Interviewer: The target is a eukaryotic UBC core domain-containing protein: MKNFFIYLVVLHLLGTFKLTLQFTEDYPNKPPTVRFVSRMFHPNIYADGSICLDILQNQWSPIYDVAAILTSIQSLLCDPNPNSPANSEAARMFSENKREYNRRVREIVEQSWTAD

The starting binder is an antibody Fv: VH: EVQLVESGGGLVQPGGSLRLSCAASGFTLENYGMNWVRQAPGKGLEWVGEIYTKSRNGTTHYAESVKGRFTISRDDSKNSLYLQMNSLKTEDTAVYYCAREDDDNDDDGGDDYIFDPWGQGTTVTVSS VL: DIVMTQTPLSLSVTPGQPASISCKSSQSLHFFGAPYEMNWVLQKPGQSPQRLIYEVSNRASGVPDRFSGSGSGTDFTLKISRVEAEDVGVYYCMQDFLRPTFGQGTKLEIK

Computed backbone of the complex, before any changes:
């Protein structure tokens, strides 16, 4: 009964990161489901690729379009929120071991460039 | 004293080959990534390539201008870094420096040795 | 590759006067919240390069406090509050986040 659409989006941020947006018939009253397909290492990205971001959850507004969603995700990637840890290992490294955090981020960026 | 000393430079014809060495003393090379940087006469600094530690599989990366012609290797038992240069071109004429990169260990959060130290350089001249 | 662009490329300064060198990166050096890997290197005449400033604003060991670095995003600055004769040389900015790249260099001379 429910119809939905899945879109593949590629973010170009030094690395190349792929994510999906799944829209249901409840859109725009409810947010799409957004999930990274690319391997990620970030404090606010869960292991399954889902994103801990308030506008995709309890702060959604029907006026947000895809551009607003992607802009918010890009902002989150650049400035992790320490109060919303989705990946405890990444969050711990981000706060406690900047050198190892940088090495893991470099690896993720390099992995994003290979043919997936 | 922490020191890097390059050697193996010389005069070579276009299409030739040359192998540079970088000997480390005062620190354990095994714990660090390493860089090669070059400087053409009267020009600025140009990164040539890098090599990670063996714990990171000795992964190498190269500048596009040398990819496929240059190979970086390390021998941690000799505390030494190498640059094999093949199919040399006149534009490869430069002073070649090795420089230490950051260590791979996460137990020394206060250490910051990125591009510190640099070696004294060794001169490569590629000329007909 | 991240391109680092310095201005000016040449600077002639009277001893005791301040100097300022600008460095701009082609992309933001602020990625995934990682610390900026932005450095300054000095090559004095006839010498090997030596690290001067690391992570934007930290002076390397032995660097006088008249040297200061600042900046964020894509815009970075090296300042010398009072230039001395020993400061002559070529100053390079460089990023080391991904595959290091250097600016063109700024030659500092004494008038």
């Amino acid at each position: 009964m429910k119809n939905f659409f899945i879109y593949l989006v590629v973010l170009h941020l030094l690395g190349t990161f792929k994510l999906t947006l799944q829209f249901t018939e409840d859109y725009p009253n409810k947010p799409p489901t957004v999930r990274f397909v690319s391997r990620m290492f970030h404090p606010n990205i869960y292991a399954d690729g889902s994103i801990c971001l308030d506008i995709l959850q309890n702060q959604w507004s029907p006026i947000y379009d895809v551009a607003a969603i992607l802009t918010s995700i890009q902002s989150l990637l650049c400035d992790p929120n320490p109060n919303s840890p989705a990946n405890s290992e990444a969050a711990r490294m981000f706060s406690e071991n900047k050198r190892e955090y940088n090495r893991r981020v470099r690896e993720i960026v390099e992995q994003s460039w290979t043919a997936d | 004293e922490v020191q890097l000393v390059e050697s193996g430079g010389g005069l070579v014809q276009p299409g030739g080959s040359l192998r540079l060495s970088c000997a480390a003393s005062g620190f354990t090379l095994e714990n660090y990534g390493m860089n090669w940087v070059r400087q053409a006469p009267g020009k600025g600094l140009e990164w040539v390539g890098e090599i990670y530690t063996k714990s990171r599989n000795g992964t190498t990366h190269y500048a596009e201008s040398v990819k496929g012609r240059f190979t970086i290797s390390r021998d941690d038992s000799k505390n030494s870094l190498y640059l094999q240069m093949n199919s040399l071109k006149t534009e490869d004429t430069a002073v070649y420096y090795c420089a230490r990169e950051d260590d791979d260990n996460d137990d020394d959060g206060g250490d910051d040795y990125i591009f510190d130290p640099w070696g004294q350089g060794t001169t490569v001249t590629v000329s007909s | 590759d991240i391109v680092m662009t310095q201005t000016p490329l040449s600077l002639s300064v009277t001893p005791g006067q301040p100097a300022s060198i600008s460095c701009k990166s082609s992309q933001s050096l602020h990625f995934f919240g990682a610390p900026y890997e932005m450095n300054w290197v000095l090559q004095k005449p006839g010498q090997s390069p030596q690290r001067l400033i690391y992570e934007v604003s930290n002076r390397a060991s032995g660097v006088p406090d008249r040297f200061s670095g600042s900046g964020s995003g894509t815009d970075f600055t090296l300042k010398i509050s009072r230039v001395e004769a020993e400061d002559v040389g070529v100053y390079y900015c460089m990023q080391d986040f991904l595959r290091p790249t250097f600016g063109q260099g700024t030659k500092l001379e004494i008038k």

Where do they meet?

Designer: The light chain covers a hydrophobic patch around target Leu14, Phe17, Leu77 and Val105, while the heavy chain faces Arg99 and Arg103. Binder residues carry H: or L:, target residues have no prefix, and numbering is sequential along each chain. All structures and outcomes here are computed, not measured.

Interviewer: Does H:L29F/H:R56Y/H:D112Y weaken or strengthen the grip?

Designer: It weakens it greatly in the prediction, leaving no reliable pose. Tyrosine cannot keep H:Arg56's salt bridges to Glu100 and Glu107, a plausible cause, since the other two positions had little or no contact.

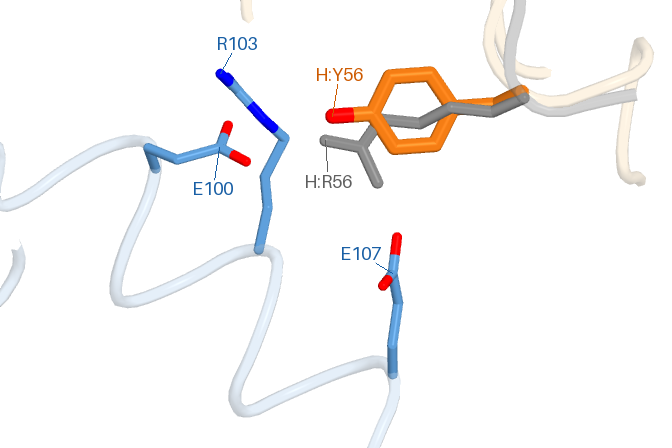
H:R56Y overlaid on the earlier pose near Glu100, Arg103 and Glu107, with the old side chain gray, the new orange and the target blue. Each close-up shows one of several predicted models, with close polar atoms joined by dashes; the text counts only contacts that most of the models share.

Interviewer: L:F31P/L:A34V/L:P100T binds about as well as the start. True or false?

Designer: False; it is predicted to bind better and becomes the working design. L:Val34 rests against Tyr101, Asn102 and Val105, where alanine only grazed the first two. However, L:Pro31 keeps only Leu14 of phenylalanine's hydrophobic partners, and L:Thr100 makes no lasting contact, so the gain has no clear explanation.

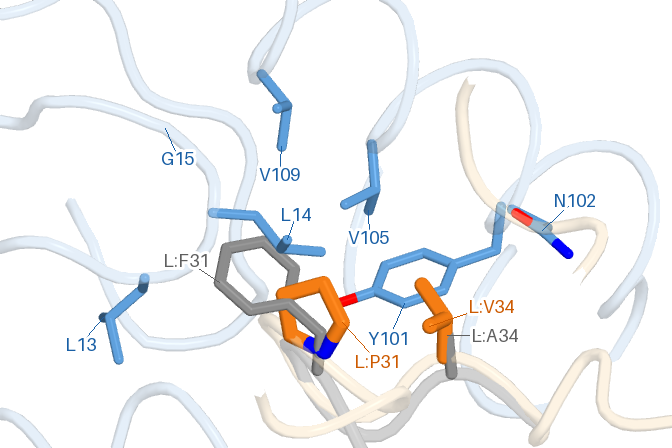
L:F31P/L:A34V beside Leu14, Tyr101, Asn102 and Val105.

Interviewer: Were the working design to carry H:Y52E/L:V34I/L:F97L, how would it fare?

Designer: Likely far worse, with no dependable predicted pose. L:Phe97 lay against Leu14, Asn102, Val105 and Arg106, which leucine may cover less well. Crowding by L:Ile34 or the new charge on H:Glu52 near Glu110 could also contribute.

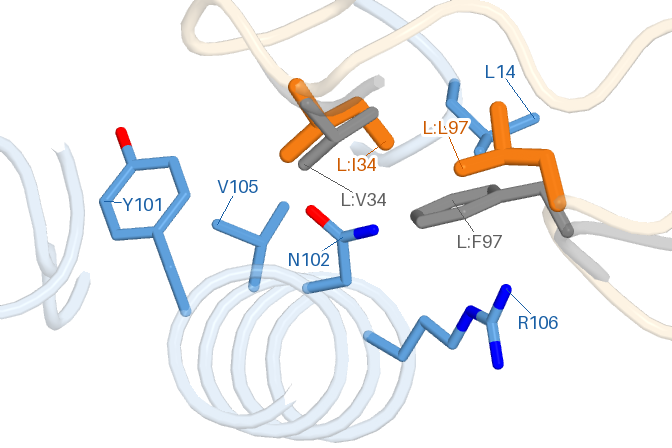
L:V34I/L:F97L with Leu14, Tyr101, Val105 and Arg106.

Interviewer: What happens to binding with H:D103H/H:D106Y/L:E55W?

Designer: Predicted binding decreases. H:Asp106's salt bridge to Arg99 gives way to aromatic packing from H:Tyr106 and L:Trp55, while H:His103 only brushes Arg103. That trade may be unfavorable, although H:Asp112 picks up a bridge to Arg99.

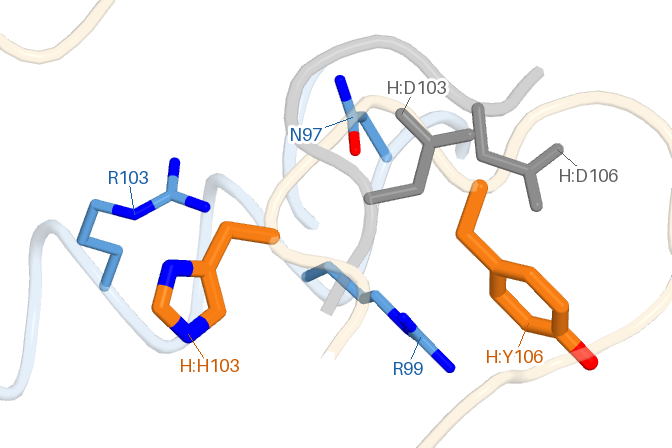
H:D103H/H:D106Y near Asn97, Arg99 and Arg103, with the old binder overlaid on the new pose.

Interviewer: Does L:F32P/L:P35L/L:L98F loosen or tighten the hold?

Designer: It loosens the predicted hold sharply, and the binder's placement becomes uncertain. L:Phe32 sat among Phe17, Met40, His42, Leu77 and Val105, with backbone hydrogen bonds to Leu77 and Tyr101. Proline lacks both the aromatic ring and a backbone NH, making it the main suspect, though the changes beside Lys98 and Trp113 may matter too.

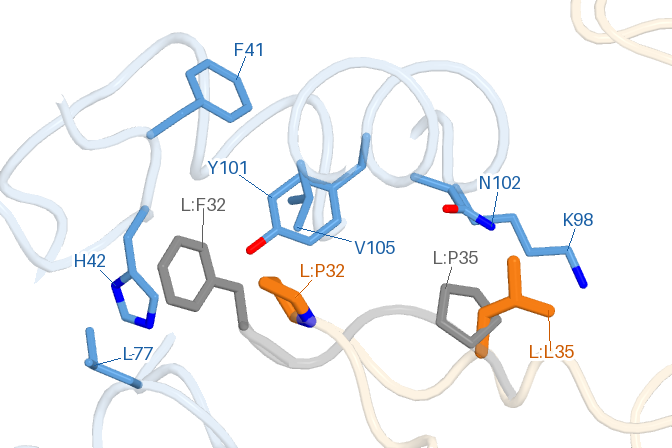
L:F32P/L:P35L overlaid on the earlier pose near His42, Leu77 and Lys98.

Interviewer: H:D108Y/H:G110H/L:D96Q/L:L98M and the working design bind about equally. True or false?

Designer: True, as modelled, so these changes are not kept. L:Met98 adds Arg106 and Val109 to leucine's contacts with Glu110 and Trp113, while L:Phe97 loses Asn102. The other changed residues hardly engage the target.

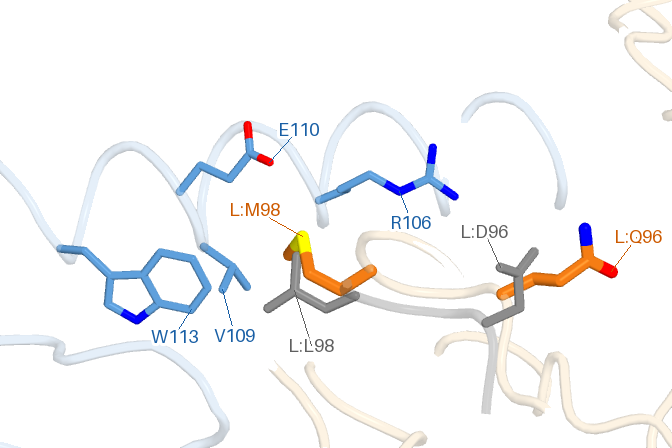
L:D96Q/L:L98M beside Arg106, Val109, Glu110 and Trp113.

Interviewer: How would a variant carrying H:D103Y/H:D111T/L:P31F/L:F32M fare?

Designer: It is expected to bind worse. L:Phe31 regains broad hydrophobic contact, but L:Met32 loses the ring's packing against Phe17, Met40 and Leu77, despite keeping the backbone hydrogen bonds. Flexible methionine probably fills this pocket less well. Both heavy-chain positions are peripheral.

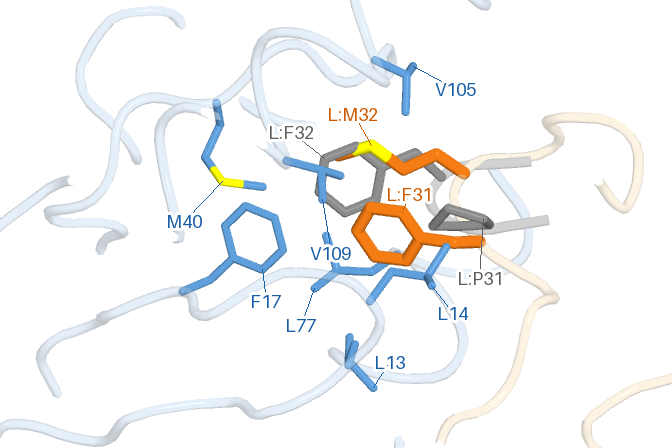
L:P31F/L:F32M among Leu14, Phe17, Met40 and Leu77.

Interviewer: Suppose H:R56F/H:D102F/H:D111N/L:G33Y goes in. What happens?

Designer: Predicted binding drops steeply, with no trustworthy pose. L:Gly33 lay close to Leu77, Cys78, Pro80, Phe94 and Tyr101, where tyrosine may not fit. The variant also removes H:Asp102's salt bridge to Arg99 and replaces H:Arg56 beside Arg103, so the cause may be shared.

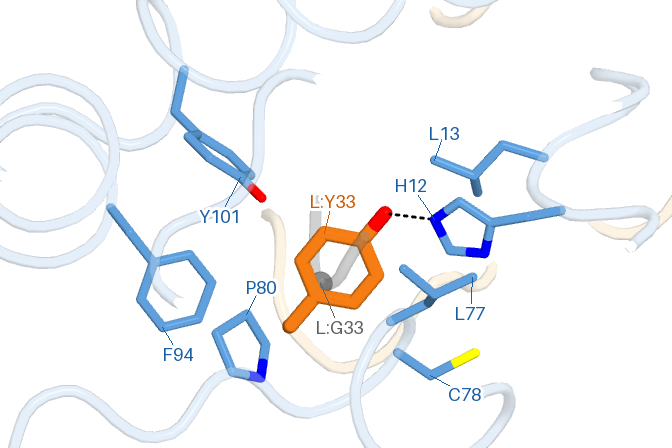
L:G33Y amid Leu77, Cys78, Pro80, Phe94 and Tyr101.

Interviewer: Is the grip weaker or stronger with L:H30N/L:P31F/L:V34A?

Designer: Stronger, by prediction, and this becomes the working design. L:Asn30 packs against Cys78 and hydrogen-bonds to its backbone, where histidine had only a glancing contact. L:Phe31 adds Leu13, and L:Ala34 gives up Val105. Those two changes restore starting residues, which points toward the compact asparagine as helpful without isolating it.

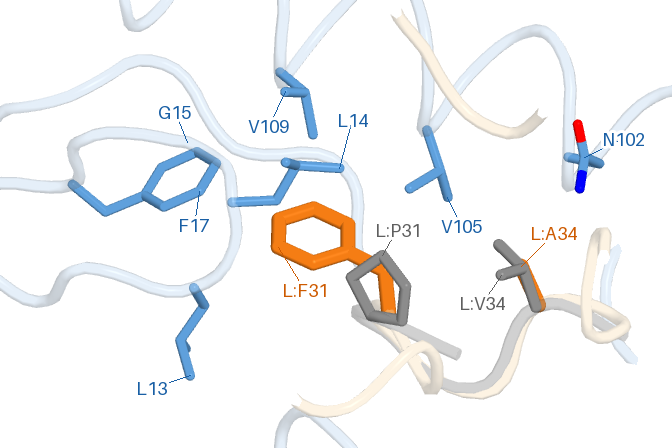
L:P31F/L:V34A near Leu13, Leu14, Asn102 and Val105.

Interviewer: L:Q27M/L:F31I/L:P35E/L:F97Q leaves binding about equal. True or false?

Designer: False; computed binding improves, making this the working design. Branched L:Ile31 reaches Val105 and Val109 as well as Leu13 and Leu14. L:Gln97 sheds phenylalanine's packing but keeps the backbone hydrogen bond to Arg106, so isoleucine may be taking over that hydrophobic surface. L:Met27 stays on Leu14 without glutamine's hydrogen bond, and L:Glu35 preserves proline's contacts with Lys98 and Asn102. No single change can take the credit.

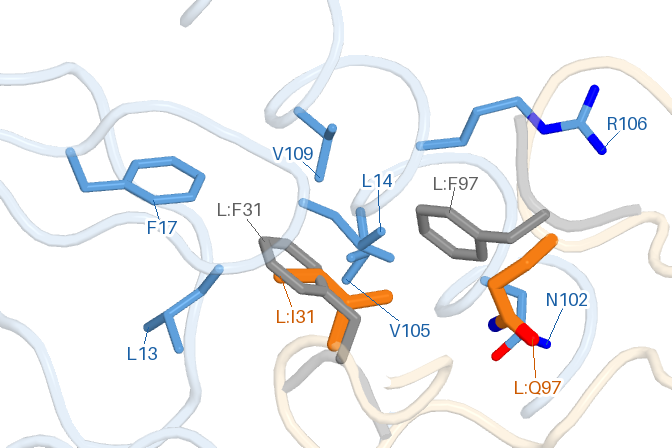
L:F31I/L:F97Q beside Leu13, Leu14, Val105, Arg106 and Val109.

Interviewer: Were the binder to carry H:N105D/H:D107L/L:N30Y/L:A34V, how would it compare?

Designer: Likely far worse; the model cannot place it reliably. Bulky tyrosine may disrupt L:Asn30's hydrogen bond to the Cys78 backbone. L:Val34 was tolerated earlier, and both heavy-chain residues only skimmed Arg99.

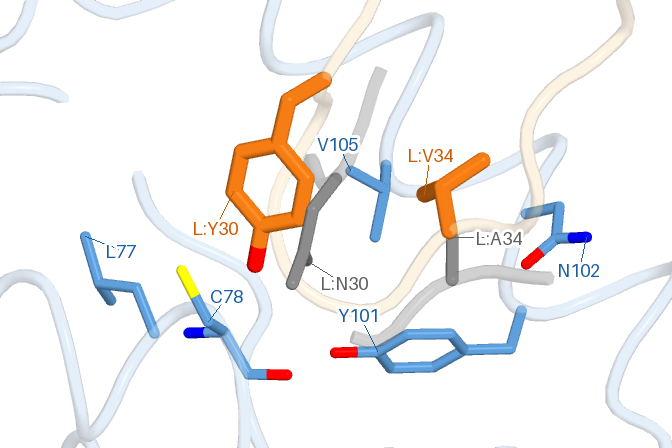
L:N30Y/L:A34V near Cys78, Tyr101 and Asn102.

Interviewer: What does introducing H:Y52Q/L:F32Y/L:G33F/L:A34N do?

Designer: Modelled binding falls greatly, and no convincing pose emerges. The variant adds a hydroxyl in L:Phe32's largely hydrophobic pocket, a ring at closely surrounded L:Gly33, and an amide where L:Ala34 met Tyr101 and Asn102. Any of these could unseat the loop, whereas H:Tyr52 only grazed Arg106.

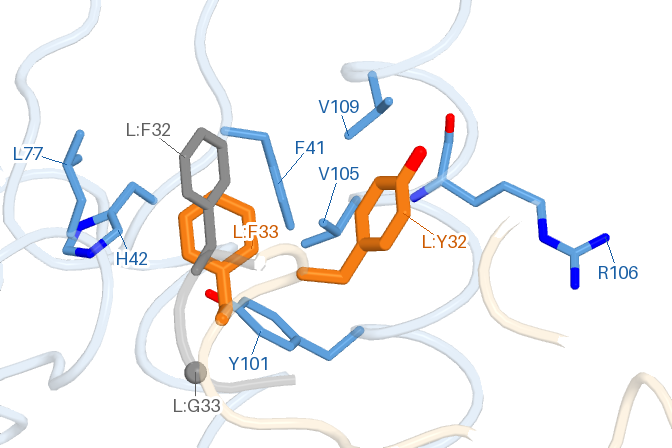
L:F32Y/L:G33F overlaid on the earlier pose near His42, Leu77 and Tyr101.

Interviewer: Does H:N105E/H:D112E/L:L98W weaken or strengthen binding?

Designer: It weakens predicted binding by a wide margin. L:Trp98 keeps leucine's contacts with Leu14, Val109 and Trp113 and adds Arg106 and Glu110, while the heavy-chain positions lose only faint contact with Arg99. The contacts do not explain this loss.

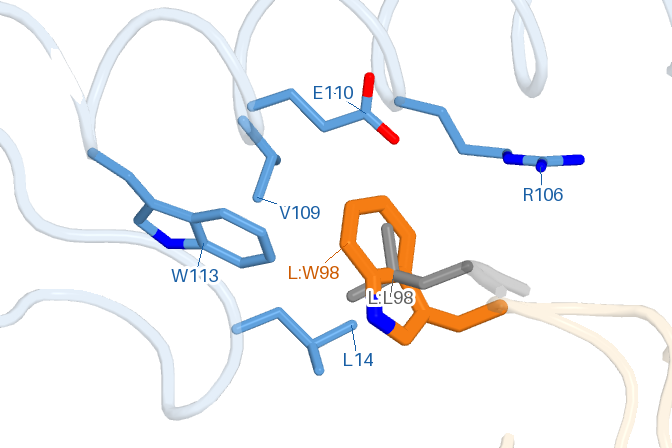
L:L98W among Leu14, Arg106, Val109, Glu110 and Trp113.

Interviewer: H:R56Y/L:N30D/L:I31S matches the working design. True or false?

Designer: False; it is predicted to bind far worse, with its pose unresolved. Serine is probably too small and polar for L:Ile31's leucine and valine neighbors. Aspartate lacks the side-chain hydrogen-bond donor that L:Asn30 offered Cys78, and tyrosine forfeits H:Arg56's salt bridge to Glu100. All three may contribute.

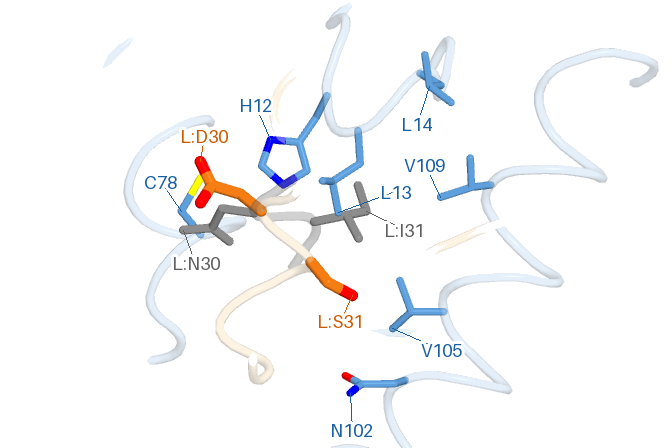
L:N30D/L:I31S near Leu13, Leu14, Cys78 and Val105.

Interviewer: Which design is best overall?

Designer: The one carrying L:Q27M/L:H30N/L:F31I/L:P35E/L:F97Q/L:P100T, predicted to bind far better than the start: VH: EVQLVESGGGLVQPGGSLRLSCAASGFTLENYGMNWVRQAPGKGLEWVGEIYTKSRNGTTHYAESVKGRFTISRDDSKNSLYLQMNSLKTEDTAVYYCAREDDDNDDDGGDDYIFDPWGQGTTVTVSS VL: DIVMTQTPLSLSVTPGQPASISCKSSMSLNIFGAEYEMNWVLQKPGQSPQRLIYEVSNRASGVPDRFSGSGSGTDFTLKISRVEAEDVGVYYCMQDQLRTTFGQGTKLEIK

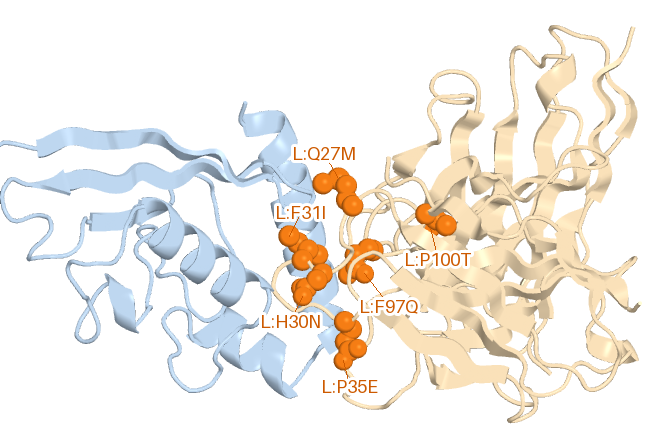
The final complex, with the target pale blue, the binder pale orange and side chains differing from the start as orange spheres.

Interviewer: What does this target want from a binder?

Designer: The predictions favor a closely fitted first light-chain loop: L:Asn30 bonding to the Cys78 backbone, hydrophobic L:Ile31 between Leu14 and Val109, L:Phe32 in the pocket by Phe17 and Met40, then tiny L:Gly33 and alanine or valine at L:34. Nearby, L:Leu98 covers Trp113, and L:97 can reach Arg106 through its backbone without being aromatic.

They also favor keeping charged heavy-chain partners, with H:Asp102 facing Arg99 and Arg103, and H:Arg56 facing Glu100. They disfavor variants that replace those charges with aromatics, substitute L:Phe32, or put large rings at L:30, L:33 or L:98. Because the changes come in groups, each preference remains an inference.